Reading an antibody interface on a HicA-family toxin

The target is a type II toxin-antitoxin system HicA family toxin, and the sequence shown may be one domain of it. The binder covers one face: a helix carrying R9, R10, I13, K14, V17 and Q18, the long loop from D20 to F31, and a strand edge at R34 and H35. This surface is mixed. V23, P24 and P26 are greasy, D20 and E25 are acidic, and R9, R10, K14 and R29 are basic.

Target sequence: MPKWKPCKRRVFIKKLVQLDFNVPEPGGRHFYMRHGTKVLTIPTNDEYSVPLLKMMIKELEKLIGRTITLEEWDKL

The binder is an antibody Fv, numbered sequentially along each chain. In the starting model, the third VH loop (CDR-H3) lies along the D20 to P26 loop, while VL reaches the helix and the far end of the loop. Every structure and every effect on binding described here comes from a structure prediction model's own judgement of the interface; nothing was measured in a laboratory.

Starting design: VH: EVQLVESGGALVQPGRSLRLSCAASGFTFSSRIMHWVRQAPGKGLEWVSGISSDGSKTGYADSVKGRFTISRDNAKNSLYLQVNSLRAEDTALYYCVKDLSKYRYSSNFPAYLEYWGQGTLVTVSS VL: DIVMTQFPLSLPVTPGEPASISCRSSQSLQDRNGNLFLDWYLQKPGQSPQLLIYLGSIRQSGVPDRFSGSGSGTDFTLKISRVEAEDVGVYYCMQNLQLSTFGQGTRLEIK

Predicted complex (target, then binder):
């Protein structure tokens, strides 16, 4: 059975770009990534623990309006 | 499959003008930032200009500012570069390039140059 | 204006061995949030350039994991863990902090 795993920040950013988020731009006051008019705050941690990752996935799901399965997340 | 097909390059004398075109397919053109990048024969790459998805924001390299105008027609899936007052140093292969991002927020107009066309050659010679 | 300087300009390598290409910027490419506004491109012989790495270390989709980018401040490195024949071409770094500018290129060739 696949399980949620810790995720490097750079991998998380790449998966968001594959989900049609804008690549981060210079000049922001705090780190976030944009999807249309909505934003997701990206913690500066080099790696996200499983509990933190799951919390971030829940926020991502709210933002895009659908669930993301572990299988989908792994394929990204 | 993303395809970008440039046209309009020619051999011209200094001081003349050209209009470069790029026909885009395989993606939602109206939702993507686009760029022109050029490469002089045997030389490196130079970013020339960029345009936001709705055309409201543009950026230009200092070397072309005031002479070149980027534009787009989202109904025709086409990108354009009007190149005026051409100089010998404008001789280059001009690439149409698709950005990774949908929106451009920074005034410095960063470029994430995801997909490149094959280029159209502009030669400026007397 | 941010000047990008690459080293070396020419890099002959033996297939299967590692390669390392350096890029230096005239000012820091790291923002307050720790993002590195430095990209890497490869132009293979007779082809258009292709994006390899953005934000200093993120591999574009379809780029083999033998390519890696790292760096901080003004000093950046592209590494190829084991060079293959298909990796020949010219590698460019590009800064994305301020009106994007490219380095002069590093030609990687098989010796």
């Amino acid at each position: 059975m696949p399980k949620w795993k810790p995720c490097k920040r750079r991998v998380f950013i790449k998966k968001l770009v594959q989900l049609d988020f804008n690549v981060p731009e210079p000049g922001g006051r705090h780190f976030y990534m944009r999807h249309g008019t909505k934003v997701l705050t990206i913690p500066t941690n080099d790696e996200y623990s499983v509990p933190l990752l799951k919390m971030m996935i829940k926020e991502l799901e709210k933002l895009i309006g659908r669930t993301i399965t572990l299988e989908e997340w792994d394929k990204l | 499959e993303v395809q970008l097909v440039e046209s309009g390059g020619a051999l011209v004398q200094p001081g003349r003008s050209l209009r470069l075109s790029c026909a885009a397919s395989g993606f939602t053109f109206s939702s993507r930032i686009m760029h022109w990048v050029r490469q002089a024969p045997g030389k490196g790459l130079e970013w020339v200009s960029g345009i936001s998805s709705d055309g409201s924001k543009t950026g230009y390299a200092d070397s072309v500012k005031g002479r070149f105008t980027i534009s787009r027609d989202n109904a025709k899936n086409s990108l354009y570069l009007q190149v005026n007052s051409l100089r010998a140093e404008d001789t280059a292969l001009y690439y149409c390039v698709k950005d990774l991002s949908k929106y451009r927020y920074s005034s410095n107009f960063p470029a994430y140059l995801e997909y490149w066309g094959q280029g159209t050659l502009v030669t400026v010679s007397s | 204006d941010i000047v990008m300087t690459q080293f070396p300009l020419s890099l002959p390598v033996t297939p299967g061995e590692p390669a390392s290409i350096s890029c230096r910027s005239s000012q820091s490419l790291q923002d307050r949030n720790g993002n590195l506004f430095l990209d890497w491109y490869l132009q293979k012989p007779g082809q258009s350039p292709q994006l390899l790495i953005y934000l200093g270390s993120i591999r574009q989709s379809g780029v083999p994991d033998r390519f890696s980018g790292s760096g901080s401040g003004t000093d950046f490195t592209l590494k190829i863990s084991r060079v293959e024949a298909e990796d020949v071409g010219v590698y460019y770094c590009m800064q994305n902090l301020q009106l994007s500018t490219f380095g002069q290129g590093t030609r990687l060739e098989i010796k």

Each variant below is compared with the running best, which at first is this starting design.

1. Is the VL L55->S + VL S57->K variant a poorer binder of the target than the running best? Yes, it is predicted to be far poorer, so the starting design stays. Both residues sit in CDR-L2. L55 packs against the target's V23 and P24, and S57 only grazes R10. The variant has no reliably placed interface, so its new contacts can't be read. A likely reason is that small, polar serine is a weak substitute for leucine against a greasy patch, though lysine near the basic R10 may also hurt.

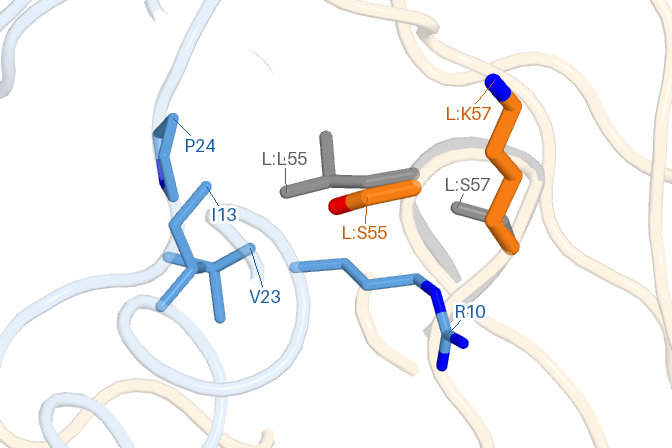
VL L55->S and S57->K near target R10, I13, V23 and P24, with the old side chains gray, the new ones orange and the target's residues blue. Each close-up shows one of several predicted models, with close polar atoms joined by dashes; a bond that most other predictions lack is treated as absent in the text.

2. Tell me if VH L100->I + VH S101->A compromises binding. Yes, predicted binding is compromised, and the running best is unchanged. These neighbors sit in CDR-H3. I100 still packs on the target's V23, as L100 did. S101 packs on N22 and its side chain hydrogen-bonds to the backbone of V23; A101 just grazes N22. Alanine has no polar group to make that bond, which probably contributes. P110, further along the loop, also loses its packing on P26.

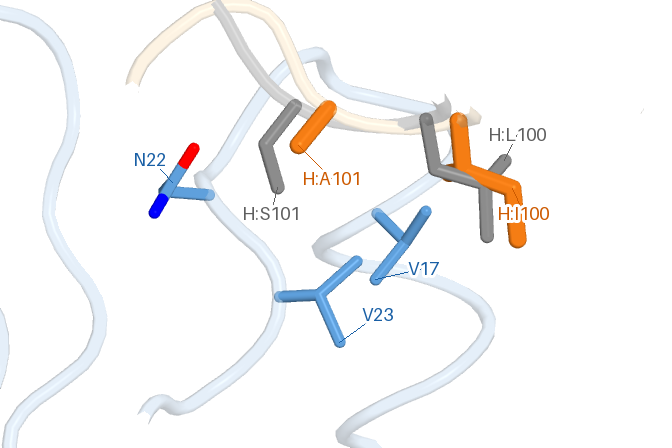
VH L100->I and S101->A beside target V17, N22 and V23.

3. Is binding better after VH S101->Y + VL S57->T, or not? Not; it is predicted to be much worse, and the starting design remains the one to beat. Y101 packs on the target's N22 and V23 and hydrogen-bonds to the backbone of V23 and P24, so locally it touches more than serine did. T57 grazes R10 just as S57 did. Elsewhere, L100 picks up V17, while R104 and P110 lose their packing on E25. Perhaps the bulky tyrosine disturbs the rest of the loop, but the contacts alone don't settle it.

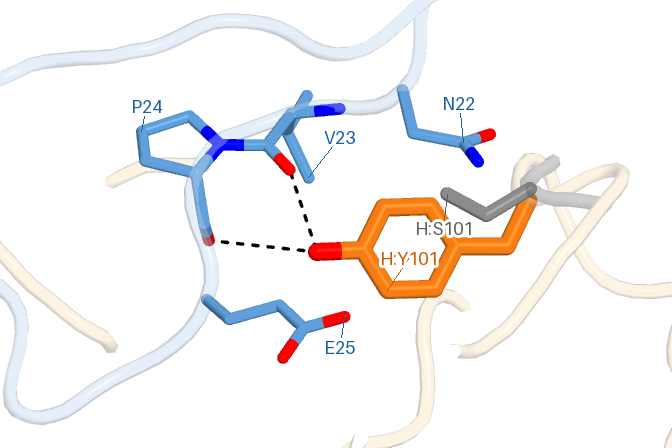
VH S101->Y beside target N22, V23, P24 and E25.

4. I only have budget for variants that improve binding. Does VH Y112->D + VL I58->L qualify? It doesn't; predicted binding goes down, and the running best stands. Y112, in CDR-H3, packs on the target's V23 and hydrogen-bonds to the backbone of P24. D112 instead forms salt bridges with R10 and K14. In CDR-L2, I58 packs on R10, I13 and K14, whereas L58 packs on I13 and P24. The whole binder also settles differently, so the contacts don't compare one for one. One inference is that the new charge pairs don't make up for the lost aromatic surface.

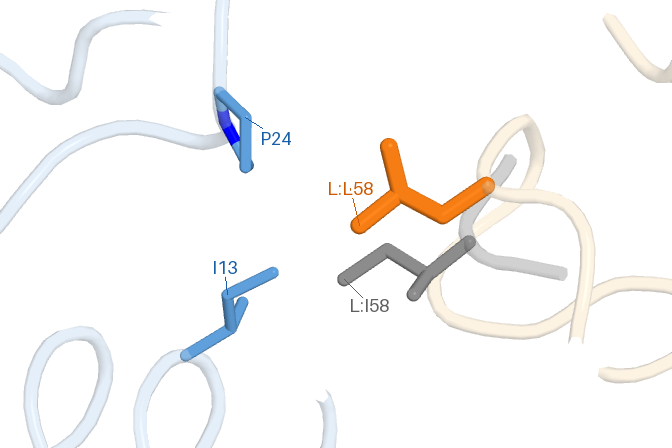
VL I58->L near target I13 and P24, with the old binder laid onto the new pose.

5. Briefly: VH S101->V + VL N33->D and binding? The pair impairs it badly, by prediction, and the starting design carries on. V101 packs on the target's N22 and V23 but loses the side-chain hydrogen bond to V23's backbone, as expected of a side chain with no polar group. In CDR-L1, D33 packs on H30 and F31 just as N33 did. The VH loop changes too: L100 trades V23 for V17, K102 loses its backbone hydrogen bond to N22, and Y112 loses its bond to P24's backbone. How much each substitution costs can't be separated.

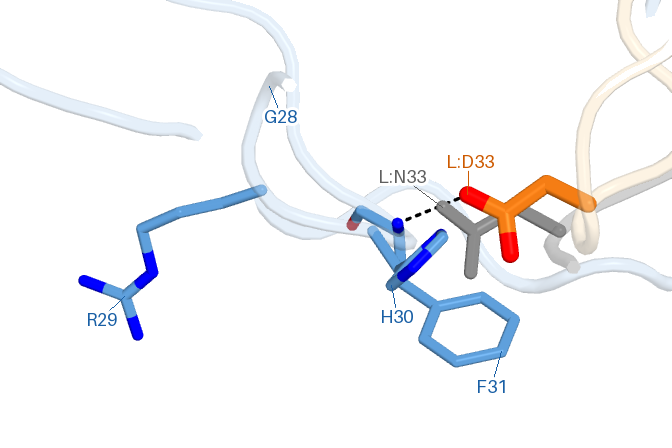
VL N33->D beside target G28, R29, H30 and F31.

6. How does the VH S101->R + VH P110->L variant stack up against the running best on binding? Behind it, according to the model, so the running best is kept. R101 packs on the target's N22 and V23 without serine's hydrogen bond to V23's backbone. L110 packs on P26, where P110 touched both E25 and P26. R104 loses its packing and salt bridge with E25, and Y103 loses G36, while VL R32 gains packing on R29. Long, charged arginine may simply fit less well beside N22 than compact serine does.

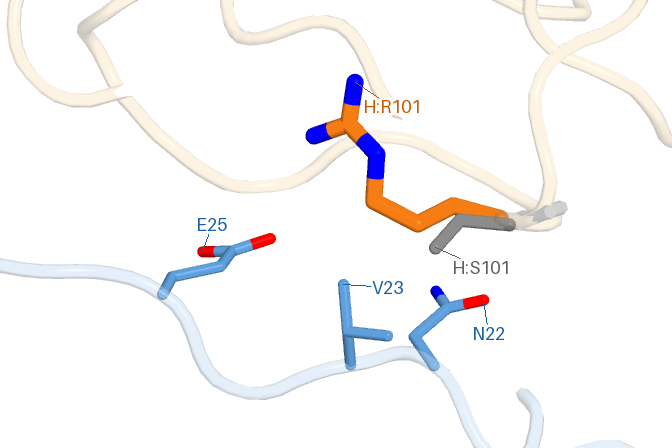
VH S101->R beside target N22, V23 and E25.

7. Is the VL F37->Y + VL S61->M variant a poorer binder of the target than the running best? No, it is predicted to be an equivalent binder, and the starting design is retained. F37, in CDR-L1, packs on the target's E25 and P26. Y37 does the same and adds a side-chain hydrogen bond to E25's backbone. In CDR-L2, S61 gives up a hydrogen bond to Q18 and M61 packs on Q18 instead. VL N33 also gains a backbone hydrogen bond to R9. Both aromatic rings can cover the proline, which may be why little changes.

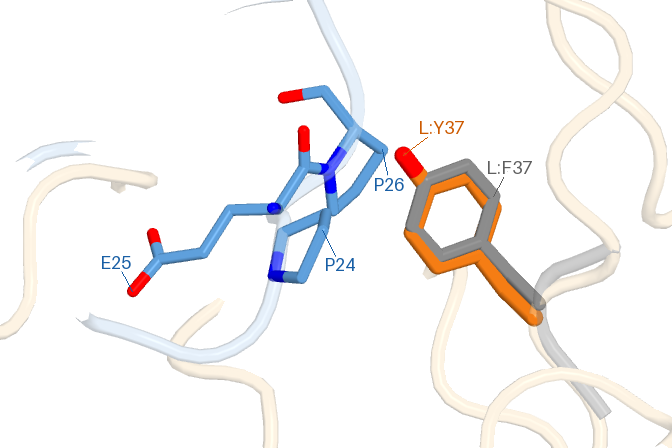
VL F37->Y beside target P24, E25 and P26.

8. Tell me if VH R104->D + VH Y112->E compromises binding. Yes, severely, in the model's view, and the running best does not move. R104 packs on the target's E25 and forms a salt bridge with it; Y112 packs on V23 and hydrogen-bonds to P24's backbone. Neither replacement has a dependable position in the prediction. The likeliest trouble is charge: D104 would put acid near acidic E25, and E112 would set a charge against greasy V23.

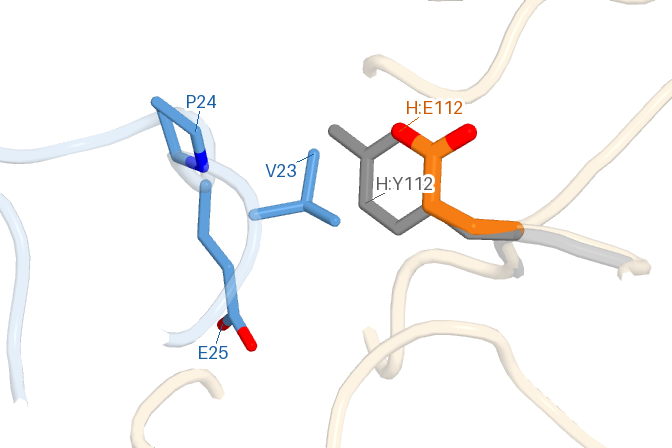
VH Y112->E near target V23, P24 and E25, with the variant laid onto the earlier design's pose.

9. Is binding better after VH S101->N + VH S106->G, or not? Better, yes, by prediction, and this variant becomes the running best. N101 keeps both of serine's contacts, packing on the target's N22 and hydrogen-bonding to V23's backbone. G106 gives up S106's packing and backbone hydrogen bond to E25, and R104 loses its contacts with E25 as well. In return, Y103 packs on H35, Y105 packs on N22, and VL N33 makes a backbone hydrogen bond to R9. Asparagine is larger than serine yet still polar, which may suit this spot, but glycine's share is unknown.

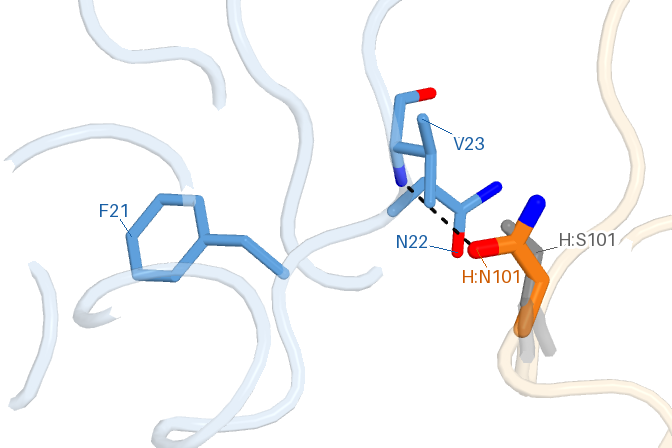
VH S101->N beside target F21, N22 and V23.

10. I only have budget for variants that improve binding. Does VH N101->D + VL D31->G qualify? It doesn't; predicted binding goes down sharply, and the N101 design stays in front. D101 packs on the target's N22 and V23 and keeps the hydrogen bond to V23's backbone. In CDR-L1, D31 merely brushes E25, P26 and G27, and G31 has no steady contact. The contacts explain little of so large a drop. Since aspartate and asparagine are close in size, the added negative charge is a reasonable suspect.

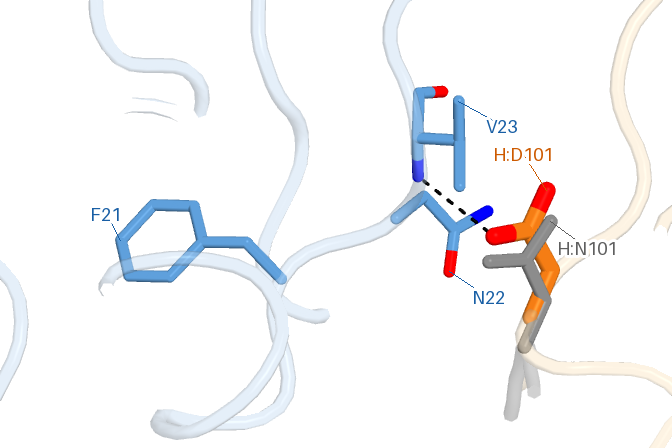
VH N101->D beside target F21, N22 and V23.

11. Briefly: VH S53->G + VH N101->S and binding? The pair is predicted to impair it, so N101 is kept. Position 53, in CDR-H2, has no steady contact with the target before or after. S101 makes the same contacts as N101, with N22 and V23's backbone. Around it, R104 regains its salt bridge with E25, G106 gains a backbone hydrogen bond to E25, and P110 packs on E25. Meanwhile Y103 loses H35, Y105 loses N22, and VL L55 loses I13. Serine's smaller size may leave this part of the loop less well filled.

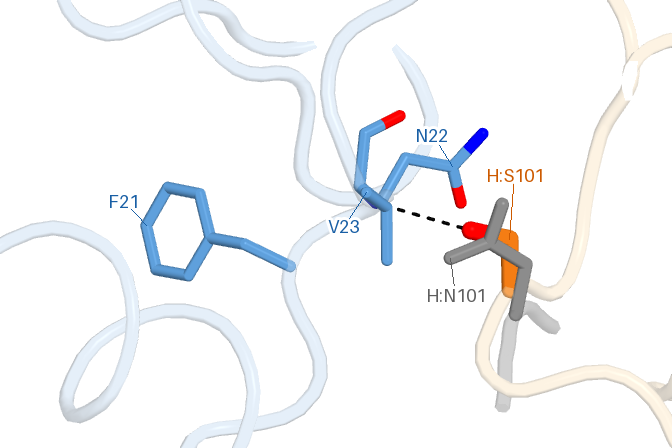
VH N101->S beside target F21, N22 and V23.

12. How does the VH N101->I + VH K102->N variant stack up against the running best on binding? Far behind it, the model says, and nothing is carried forward. I101 packs on the target's N22 and V23 but loses the hydrogen bond to V23's backbone. K102 packs on D20 and forms a salt bridge with it; N102 has only a backbone hydrogen bond to N22. Y103 also loses H35 and G36, and Y105 loses N22. Uncharged asparagine can't replace lysine's salt bridge to D20, a probable part of the cost.

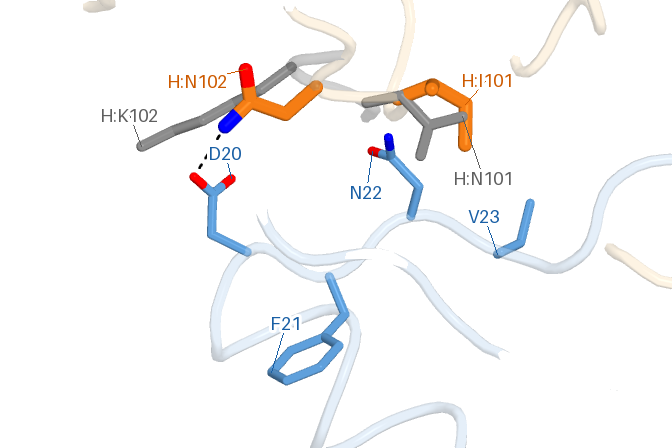
VH N101->I and K102->N beside target D20, F21, N22 and V23.

13. Is the VL N33->T + VL L99->R variant a poorer binder of the target than the running best? No, it is predicted to be a better binder, and it takes over as the running best. N33 makes a backbone hydrogen bond to the target's R9 and packs on F31 and T44. T33 keeps the bond and packs on H30 and F31. Position 99, in CDR-L3, has no steady contact either way, and VL N35 loses its packing on F31. Threonine's small, partly greasy side chain may suit the two rings, though R99's effect isn't isolated.

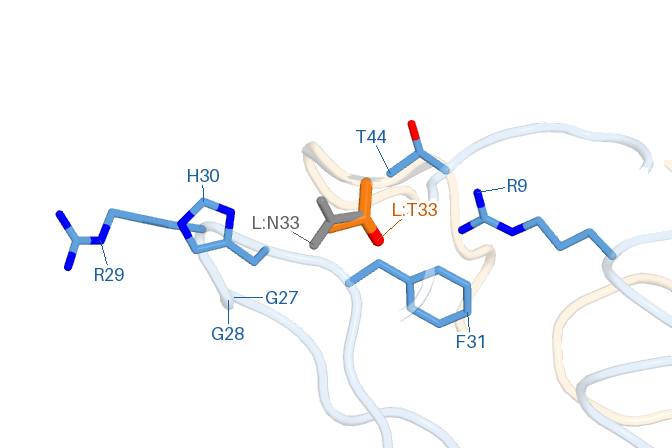
VL N33->T beside target R9, G27, G28, R29, H30, F31 and T44.

14. Tell me if VH R32->L + VL L55->K compromises binding. Yes, predicted binding is heavily compromised, and the running best holds. R32, in CDR-H1, forms a salt bridge with the target's D20, while VL L55 packs on I13, V23 and P24. The variant's interface isn't placed with any certainty, so there are no new contacts to trust. Both swaps look mismatched: leucine can't pair with D20's charge, and lysine brings a charge to a greasy patch.

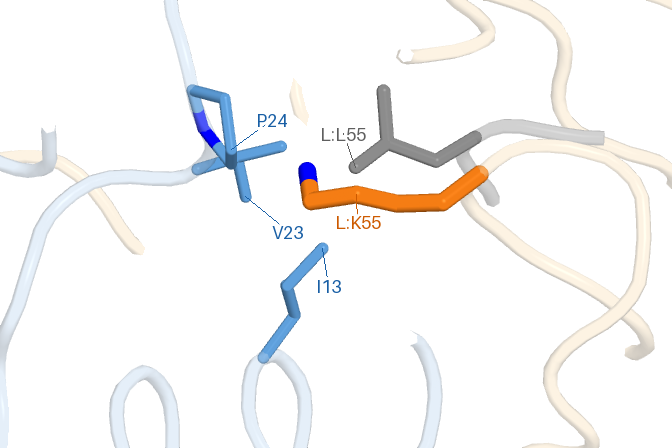
VL L55->K near target I13, V23 and P24, with the variant laid onto the earlier design's pose.

15. Is binding better after VH R104->Q + VH P110->L, or not? Better, yes, by prediction, and this variant becomes the running best. By now R104 only skims the target's N22, and Q104 has no steady contact at all. P110 had lost its hold on the target, whereas L110 packs on P26. That greasy contact is a plausible source of the gain, but the two substitutions were not tested apart.

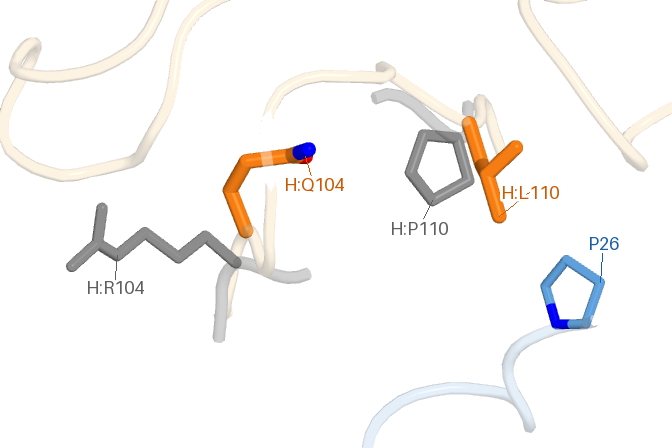
VH R104->Q and P110->L near target P26.

That last variant is the overall best, and it is predicted to bind far better than the starting design. It differs from the start at VH N101, Q104, G106 and L110, and at VL T33 and R99.

Final design: VH: EVQLVESGGALVQPGRSLRLSCAASGFTFSSRIMHWVRQAPGKGLEWVSGISSDGSKTGYADSVKGRFTISRDNAKNSLYLQVNSLRAEDTALYYCVKDLNKYQYGSNFLAYLEYWGQGTLVTVSS VL: DIVMTQFPLSLPVTPGEPASISCRSSQSLQDRTGNLFLDWYLQKPGQSPQLLIYLGSIRQSGVPDRFSGSGSGTDFTLKISRVEAEDVGVYYCMQNLQRSTFGQGTRLEIK

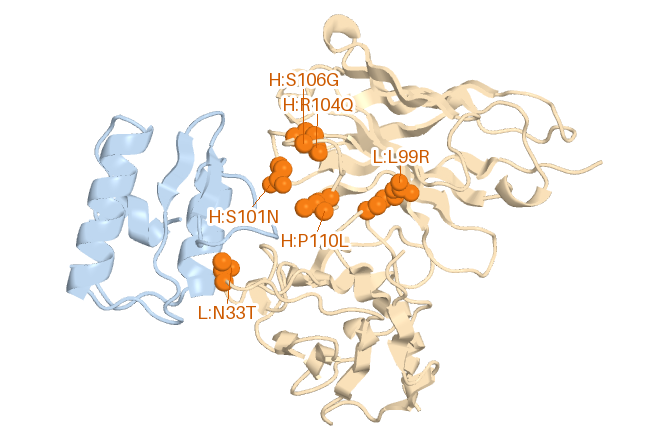
The whole final complex, with the target in pale blue, the binder in pale orange and the side chains that differ from the start as orange spheres.

What does this target want from a binder? The predictions favor a greasy center framed by matched charges. At the center, VH Y112 and VL Y54 and L55 cover V23, with L55 also reaching I13 and P24. Keep position 55 greasy: both polar replacements came with large predicted losses, though each had a partner. Keep Y112 aromatic too, since both acidic replacements were in weaker variants. VL F37 and L97 and VH L110 cover P26, and tyrosine looks as good as phenylalanine at 37.

Around that center, basic side chains at VH 32 and 102 face D20, and the variants that removed them fared much worse. VH 101 favors asparagine, a mid-sized polar residue beside N22. Serine, alanine, valine, isoleucine, tyrosine, arginine and aspartate all appeared in weaker designs, even though some kept the hydrogen bond to V23's backbone, so that bond alone is not enough. At VL 33, small, uncharged threonine is favored near H30 and F31.

Avoid acid at VH 104, near E25. A salt bridge there seems dispensable, because the best design does without it. Finally, most substitutions came in pairs, so treat these single-position lessons as predicted preferences to test, not settled rules.